Target, the Ner winged helix-turn-helix DNA-binding domain-containing protein from Gammaproteobacteria (possibly one domain of it): MNHDQIKKALHDKGLTFTALAKASGKKYQTLTACSMRKVTSKPCALIIAAGLGMDVNEVFPDVEQYKSKSRKELTTGSLDKAKAALKKANLEVAVA

Starting nanobody binder, numbered sequentially along the chain: EVQLVESGGGLVQAGGSLRLSCVASGISLKSRILAWYRQPPGNERDWVATIMGGLLLYADSVKGRFTVSRDNAKNTLYLQMNSLEPEDTATYYCWDAYADIWGQGTLVTVSS

Structure prediction before any mutation:
Amino acid sequence: MNHDQIKKALHDKGLTFTALAKASGKKYQTLTACSMRKVTSKPCALIIAAGLGMDVNEVFPDVEQYKSKSRKELTTGSLDKAKAALKKANLEVAVA
Amino acid sequence: EVQLVESGGGLVQAGGSLRLSCVASGISLKSRILAWYRQPPGNERDWVATIMGGLLLYADSVKGRFTVSRDNAKNTLYLQMNSLEPEDTATYYCWDAYADIWGQGTLVTVSS
């Protein structure tokens, strides 16, 4: 999705980048820069995708750095390191 | 009509713990963006923690001490507060990003 599509889709849900900034402690400009592809920030991309109720790869299919899912894991060490980093950042998947 | 009601505030000694609840009516909290804010006496309302989709987000000042969670069956948002400090003294509010509504707040006082 491009920036204008993201902005419209948020607005259709009653959200704005201002509301996402308020909800996340992120700056408005950082979120909009991520939406515009001016910066690569997985935390900001995840926040935007969560606001849309979409997968981050659906919103940002053009950004390879956000593609973390693999059918064939490389080494267990890489997966374990990724899991540890998520726990350390207080990223816990809330079960729907 | 949508309403959020906070509870669980009170007086606690430094190092203690409290769990705040925010009960929603008129909306389902499932899959929503929900946040806790706090307003220290004489100060502005500050962001504390958010649950959004599969993400849990925390202000740096509360990381490792506070945990946000949601019980969809009870339509309730929780804030578990551990290792409380006098600086945590504030009125705590829950907020729903989609309706842009606030609860009325619950007071937490942490004594030294």

All structures and outcomes here are a model's predictions, and none has been checked by measurement.

## Mutant 1: G53N, Y98N

What G53N and Y98N do, basically, is boost predicted binding by a wide margin. In the binder's CDR2, Gly53 has no stable contact, whereas Asn53 hydrogen-bonds to the backbone of target Ala50 and packs against that residue and the target's own Gly53. In CDR3, Asn98 keeps the tyrosine's contact with target Leu15 but moves its hydrogen bond from the Gly51 backbone to that of Lys13. Short amides plausibly suit this exposed backbone, though the two swaps' contributions cannot be separated. This becomes the parent sequence.

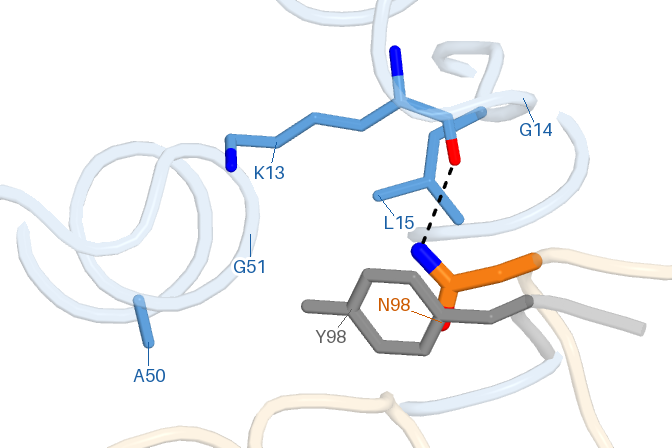
Y98N near target Lys13, Leu15 and Gly51, with the old side chain gray, the new one orange and the target's residues blue. Only one of the repeated predictions is pictured each time, with dashes for its possible hydrogen bonds; the text follows the consensus of the predictions, so the two can differ.

## Mutant 2: I33V, G54D, N98Q

For the I33V, G54D and N98Q variant, predicted affinity holds about steady. Val33 in CDR1 still touches target Leu15, and Asp54 in CDR2 retains a backbone hydrogen bond to target Ala94. The longer Gln98 adds target Gly14 to its contacts. Binder Met52 gains packing while Asn53 loses some, perhaps an even trade. The parent sequence stays.

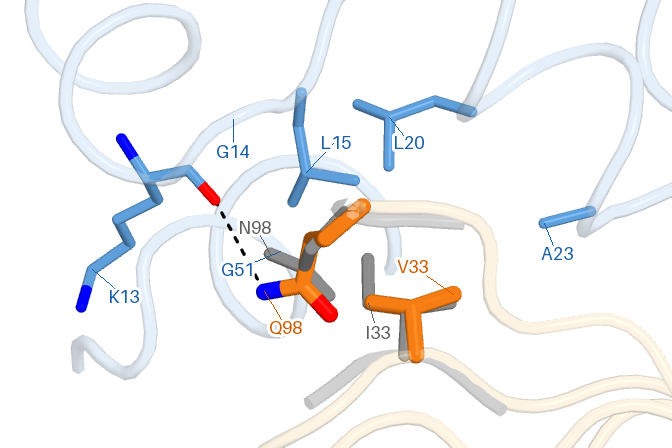
N98Q and I33V near target Lys13, Gly14 and Leu15.

## Mutant 3: G54R, D100P

If G54R and D100P were made, binding would probably be compromised. Arg54 keeps the backbone bond to target Ala94, but binder Asn53 loses its bond to Ala50. In CDR3, Asp100 only grazes target Lys22, and proline gives up both that contact and the complementary charge. Either loss could matter, and neither swap is kept.

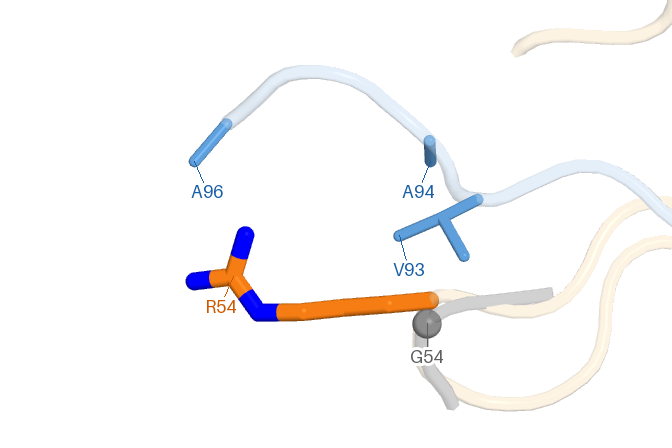
G54R near target Val93, Ala94 and Ala96.

## Mutant 4: L56K, L57W

Here is the call for L56K with L57W: predicted binding is sharply down. In the parent's CDR2, Leu56 lies against target Ala94 and makes a backbone bond to Glu92, while Leu57 covers Ser24, Ile47 and Leu91. The mutant cannot be placed reliably on the target. A charge and a bulky ring may disrupt this largely nonpolar fit, so both leucines stay.

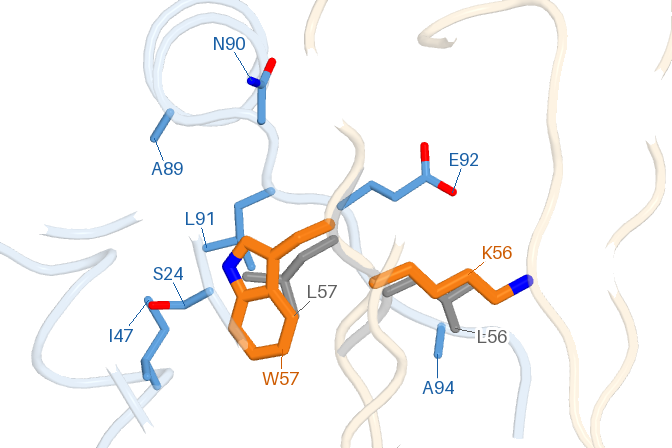
L57W and L56K with target Ser24, Ile47, Leu91 and Ala94.

## Mutant 5: T50D, G54K, L55F

What T50D, G54K and L55F do is greatly reduce predicted binding. Thr50 of the parent's CDR2 hydrogen-bonds to the backbone of target Ala23, and Leu55 nestles against Leu46, Ile47 and Ala50. No trustworthy complex emerges for the mutant. Aspartate would be a poor partner for a backbone carbonyl, and phenylalanine may crowd the helix, but these are guesses. The mutant is dropped.

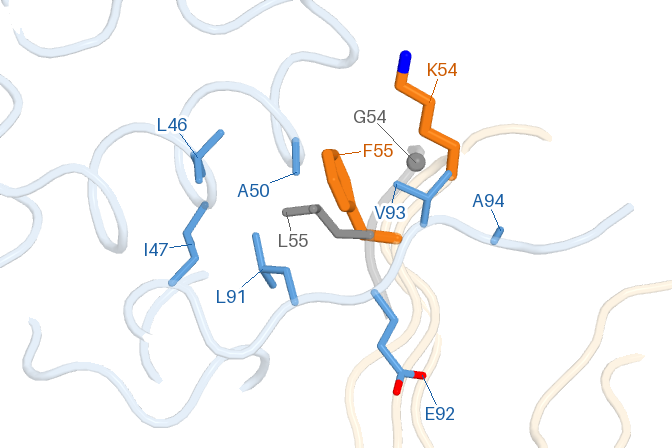
L55F and G54K with target Leu46, Ile47, Ala50 and Ala94.

## Mutant 6: G54D, N98Q

For the G54D and N98Q variant, computed affinity declines steeply. Asp54 loses the bond to target Ala94, and binder Asn53 loses its packing, while Gln98 only reproduces the asparagine's contacts. Mutant 2 differs solely in having Val33, so valine appears to help in this background. The parent sequence is unchanged.

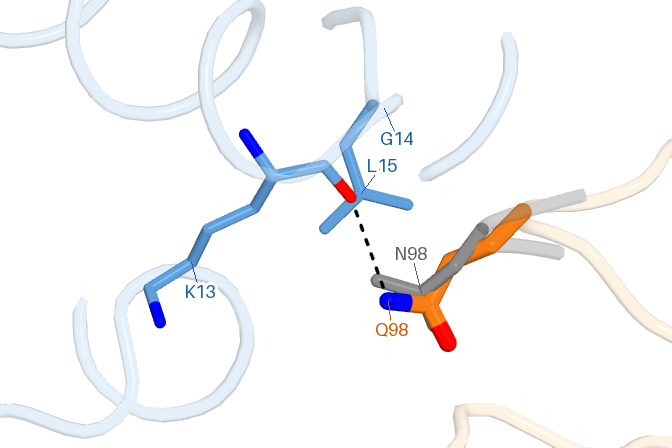
N98Q near target Lys13, Gly14 and Leu15.

## Mutant 7: I33Y, G54E, D100N

With I33Y, G54E and D100N, binding would probably be badly compromised. The parent's Ile33 rests on target Leu15, where a tyrosine may be too large, and Asn100 removes the charge near target Lys22. The model finds no dependable binding position, which leaves the cause open. None is carried forward.

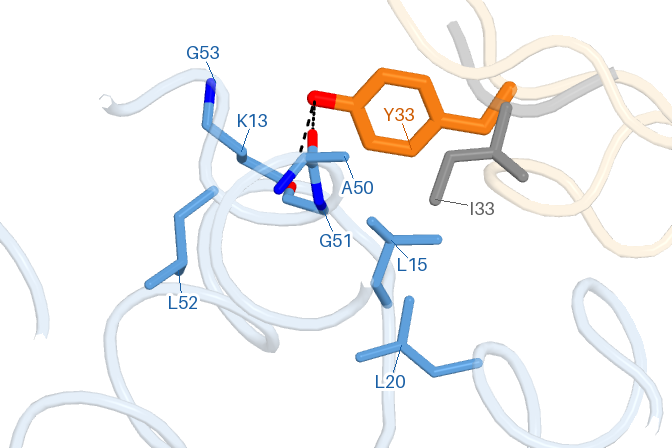
I33Y with target Leu15, Leu20 and Gly51.

## Mutant 8: I33T, M52F, L56A

The call for I33T, M52F and L56A: predicted binding is far down. The more polar Thr33 only brushes target Leu15. In CDR2, Phe52 trades the methionine's contact with target Ile47 for Gly51, and Ala56 lets go of Glu92 and Ala94. Binder Asn53 also loses its contacts. Thinner nonpolar packing is a likely cause, and the parent sequence stands.

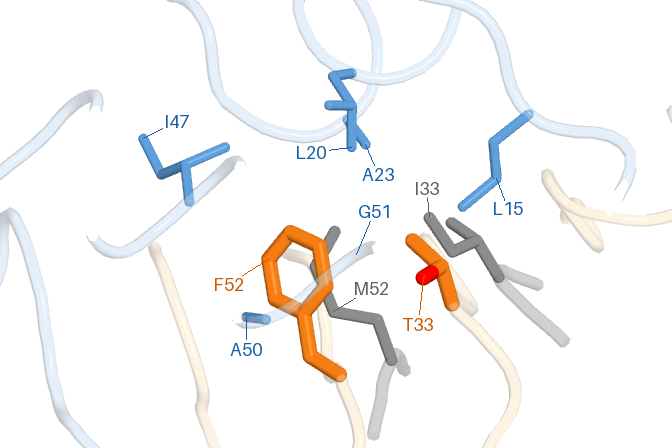
M52F and I33T near target Leu15, Ile47, Ala50 and Gly51.

## Mutant 9: T50S, G54E

What T50S and G54E do is leave predicted binding roughly as it was. Ser50 preserves the hydrogen bond to target Ala23 but not the packing, suggesting that the hydroxyl is the useful part. Glu54 merely skims target Val93 and Ala94. Binder Asn53 disengages, while Met52 picks up target Ala23 and Ser24, possibly compensating. The swaps are not adopted.

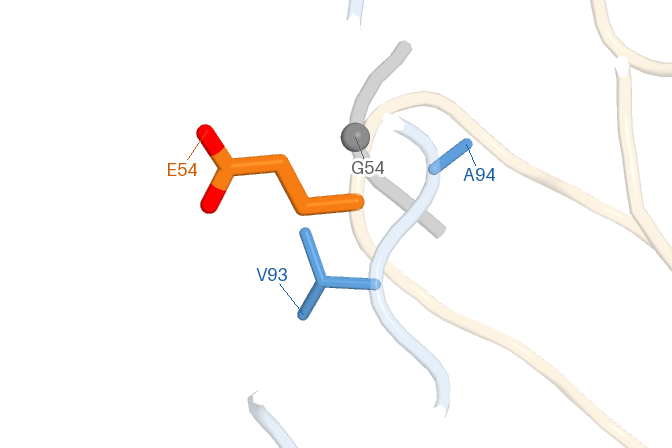
G54E near target Val93 and Ala94.

## Mutant 10: I33E, M52A, L57T

For the I33E, M52A and L57T variant, expected affinity falls heavily. The parent uses these side chains to cover target Leu15, Ile47, Ala50 and Leu91. Making them charged, smaller or more polar presumably strips away too much hydrophobic surface, and no convincing complex forms. All are discarded.

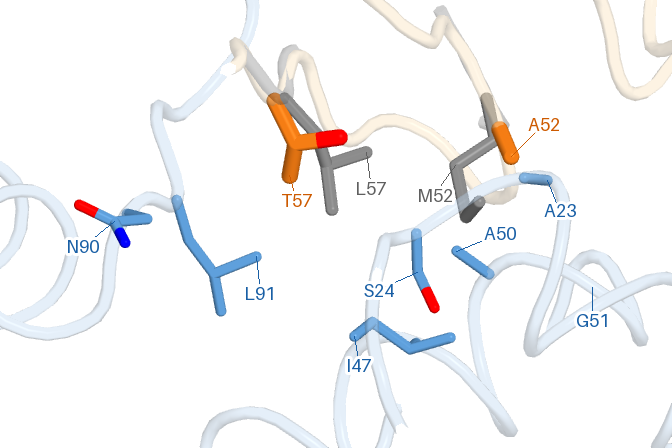
L57T and M52A, laid onto the parent's pose, with target Ser24, Ile47, Ala50 and Leu91.

## Mutant 11: I33V, G54S, L56P

If I33V, G54S and L56P were made, binding would probably suffer greatly. Val33 holds on to target Leu15, but Ser54 and Pro56 lose the backbone bonds to Ala94 and Glu92. Proline has no amide hydrogen and restricts the backbone, so it may distort CDR2. Binder Asn53 also loses its packing, and Asp60 its bond to target Asn90. The parent sequence remains.

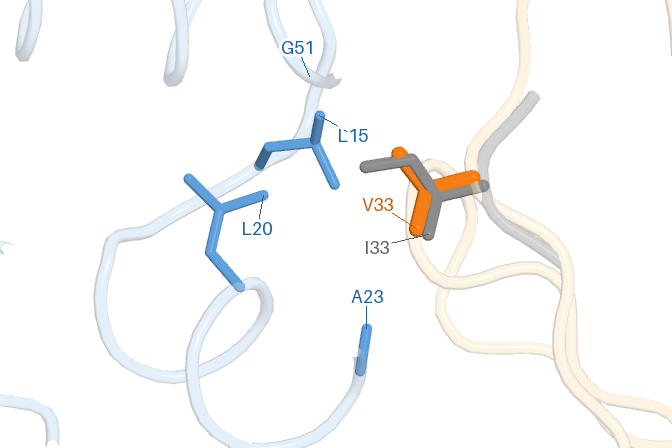
I33V near target Leu15, Leu20 and Ala23.

## Mutant 12: I33V, G54D

Here is the call for I33V with G54D: predicted binding is up. Val33 keeps target Leu15, Asp54 has no lasting contact, and binder Asn53 loses its hydrogen bond, so the contacts do not explain the gain. Comparison does help, since mutants 2 and 6 point to a benefit from valine. Mutant 2 is also this sequence plus N98Q, which suggests that asparagine is preferable at 98. Both swaps enter the parent sequence.

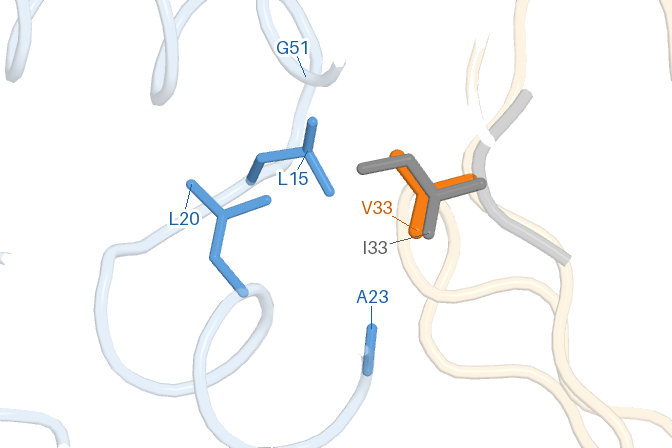
I33V with target Leu15, Ala23 and Gly51.

## Mutant 13: M52V, W95D

What M52V and W95D do is cut predicted binding drastically. The parent's Trp95, in CDR3, spreads across target Ala19, Lys22 and Ala23, and Met52 reaches Ile47 and Ala50. The mutant has no reliable placement. Aspartate might pair with the lysine, but it cannot replace a broad ring, and valine may be too short. Neither is retained.

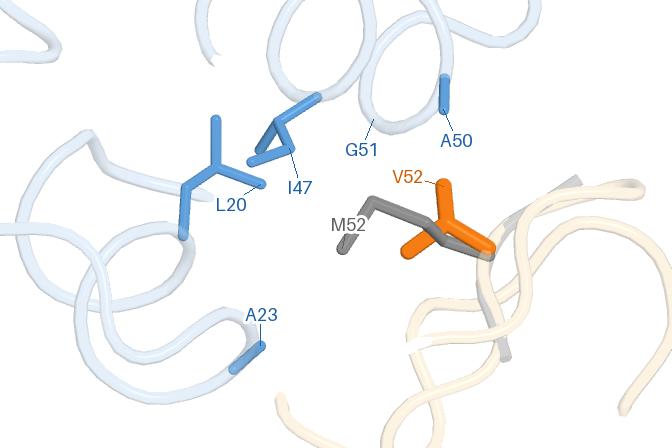
M52V, laid onto the parent's pose, with target Ile47 and Ala50.

## Mutant 14: L29I, R32Q, A99L

For the L29I, R32Q and A99L variant, predicted affinity improves. Binder positions 29 and 32 in CDR1 and 99 in CDR3 make no sustained target contact before or after, yet the nanobody shifts on the target. An indirect effect on loop shape is possible, but no contact accounts for the gain. This is the new parent sequence.

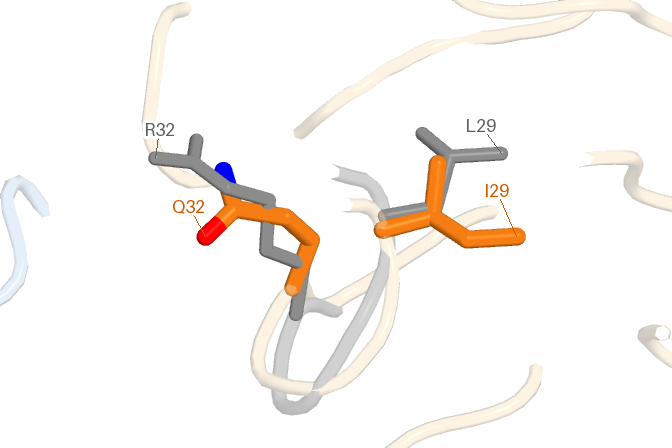
L29I and R32Q, with the old binder laid onto the new pose and no target residue close enough to draw.

## Mutant 15: N53L, L55Y, L57F

With N53L, L55Y and L57F, binding would probably be much weaker. Leu53 moves from target Ala50 to Gly53, Tyr55 keeps Ala50 but loses Ile47, and Phe57 leaves Ser24 for Ile47 and Leu91. The larger side chains seem to fit less well along this target helix. The parent sequence is kept.

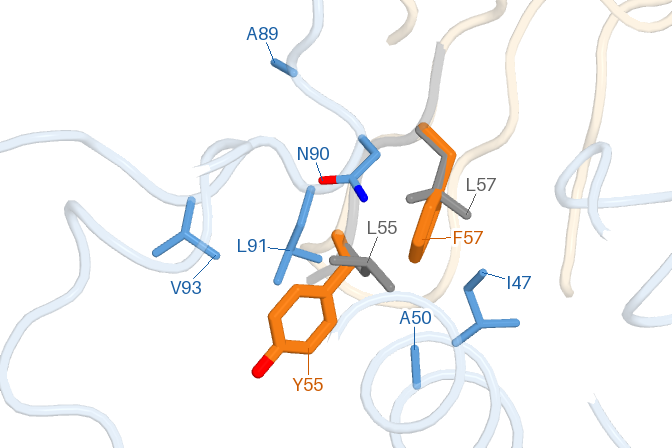
L55Y and L57F, with the old binder laid onto the new pose, near target Ile47, Ala50 and Leu91.

## Mutant 16: I51L, M52I, L55H

The call for I51L, M52I and L55H: computed binding is sharply down. Binder position 51 stays off the target. Branched Ile52 loses the methionine's reach to target Leu20 and Ile47, His55 scarcely meets Ala50, and the binder shifts. With both 52 and 55 off Ile47, poorer hydrophobic cover is a reasonable explanation. The mutant is set aside.

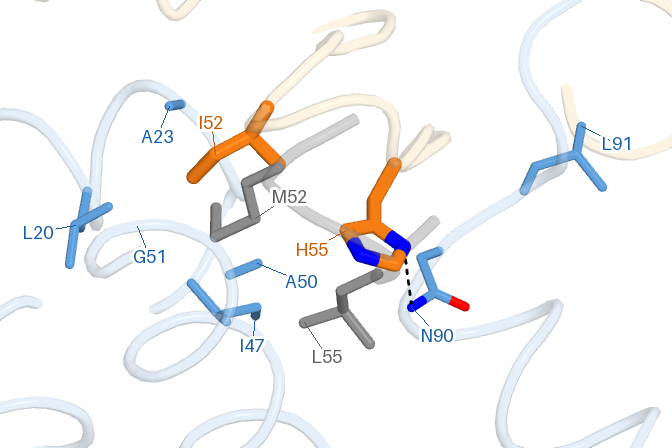
M52I and L55H near target Leu20, Ile47 and Ala50.

## Mutant 17: S28P, S31N

What S28P and S31N do is leave predicted binding about the same. Neither CDR1 position engages the target in either sequence, which fits the neutral result. The parent sequence keeps its serines.

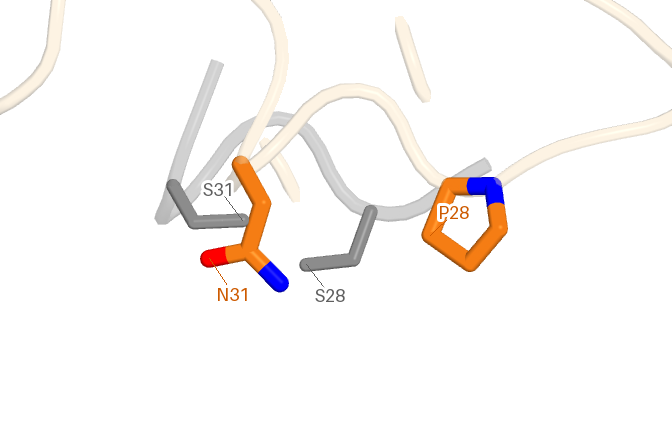
S31N and S28P, with no target residue near enough to draw.

## Mutant 18: L57F, N98Q

For the L57F and N98Q variant, modelled affinity declines. Phe57 adds target Ile47 and Leu91 to its Ser24 contact, but binder Met52 and Leu55 both lose Ile47, as though displaced by the ring. Binder Asn53 regains its bond to target Ala50, while Gln98 loses the one to Lys13. Neither swap is kept.

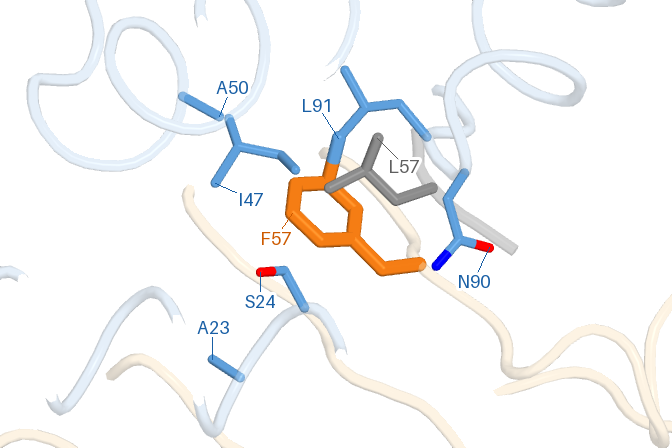
L57F near target Ser24, Ile47 and Leu91.

## Mutant 19: N53Q, N98R, D100L

If N53Q, N98R and D100L were made, binding would probably be severely compromised. Gln53 slides from target Ala50 to Gly53, and the binder shifts. Arg98 retains the contacts with target Lys13 and Leu15, while Leu100 makes none. Adding positive charge and removing negative charge near target Lys13 and Lys22 may be unfavorable. The parent sequence stands.

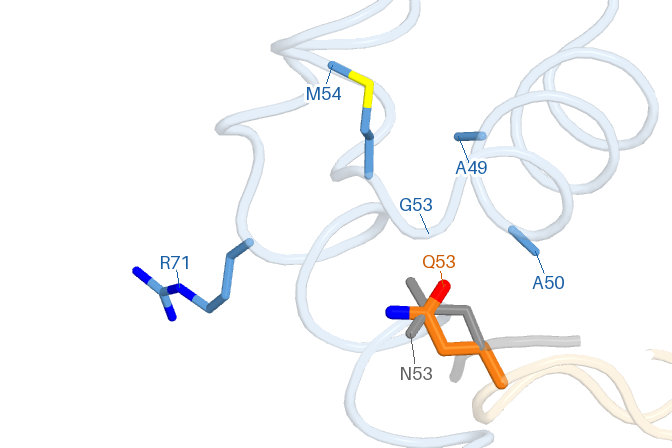
N53Q near target Ala50, Gly53 and Met54.

## Final sequence and what the target favors

The best design is mutant 14, carrying L29I, R32Q, I33V, G53N, G54D, Y98N and A99L. It has a confidently modelled interface and is predicted to bind far better than the start.

Final nanobody: EVQLVESGGGLVQAGGSLRLSCVASGISIKSQVLAWYRQPPGNERDWVATIMNDLLLYADSVKGRFTVSRDNAKNTLYLQMNSLEPEDTATYYCWDANLDIWGQGTLVTVSS

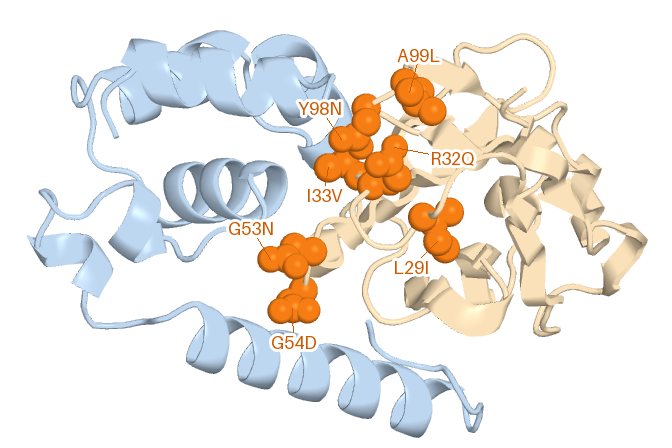
The final complex, with the target pale blue, the binder pale orange and side chains that differ from the start as orange spheres.

The predictions favor flexible, medium-sized nonpolar side chains in CDR2: binder Met52 and Leu55 over target Ile47 and Ala50, with Leu57 on Ser24. They also favor a small hydrophobe, Val33, against target Leu15, and the broad ring of Trp95 across Ala19, Lys22 and Ala23.

The interface's hydrogen bonds go to target backbone. Binder Thr50 bonds to Ala23, where serine also appears tolerable, and framework Tyr37 and Trp47, never varied, bond to Lys22 and Ala23. Short amides are favored at 98, bonding to target Lys13, and at 53, resting on Ala50.

The predictions argue against aromatic rings at binder 52, 55 and 57, against shortening Met52 or replacing Leu56, and against polar or bulky residues at 33. Every mutant that removes Asp100 also fares worse. Most of these swaps come in groups, so the warnings are firmer for the combinations than for any one position.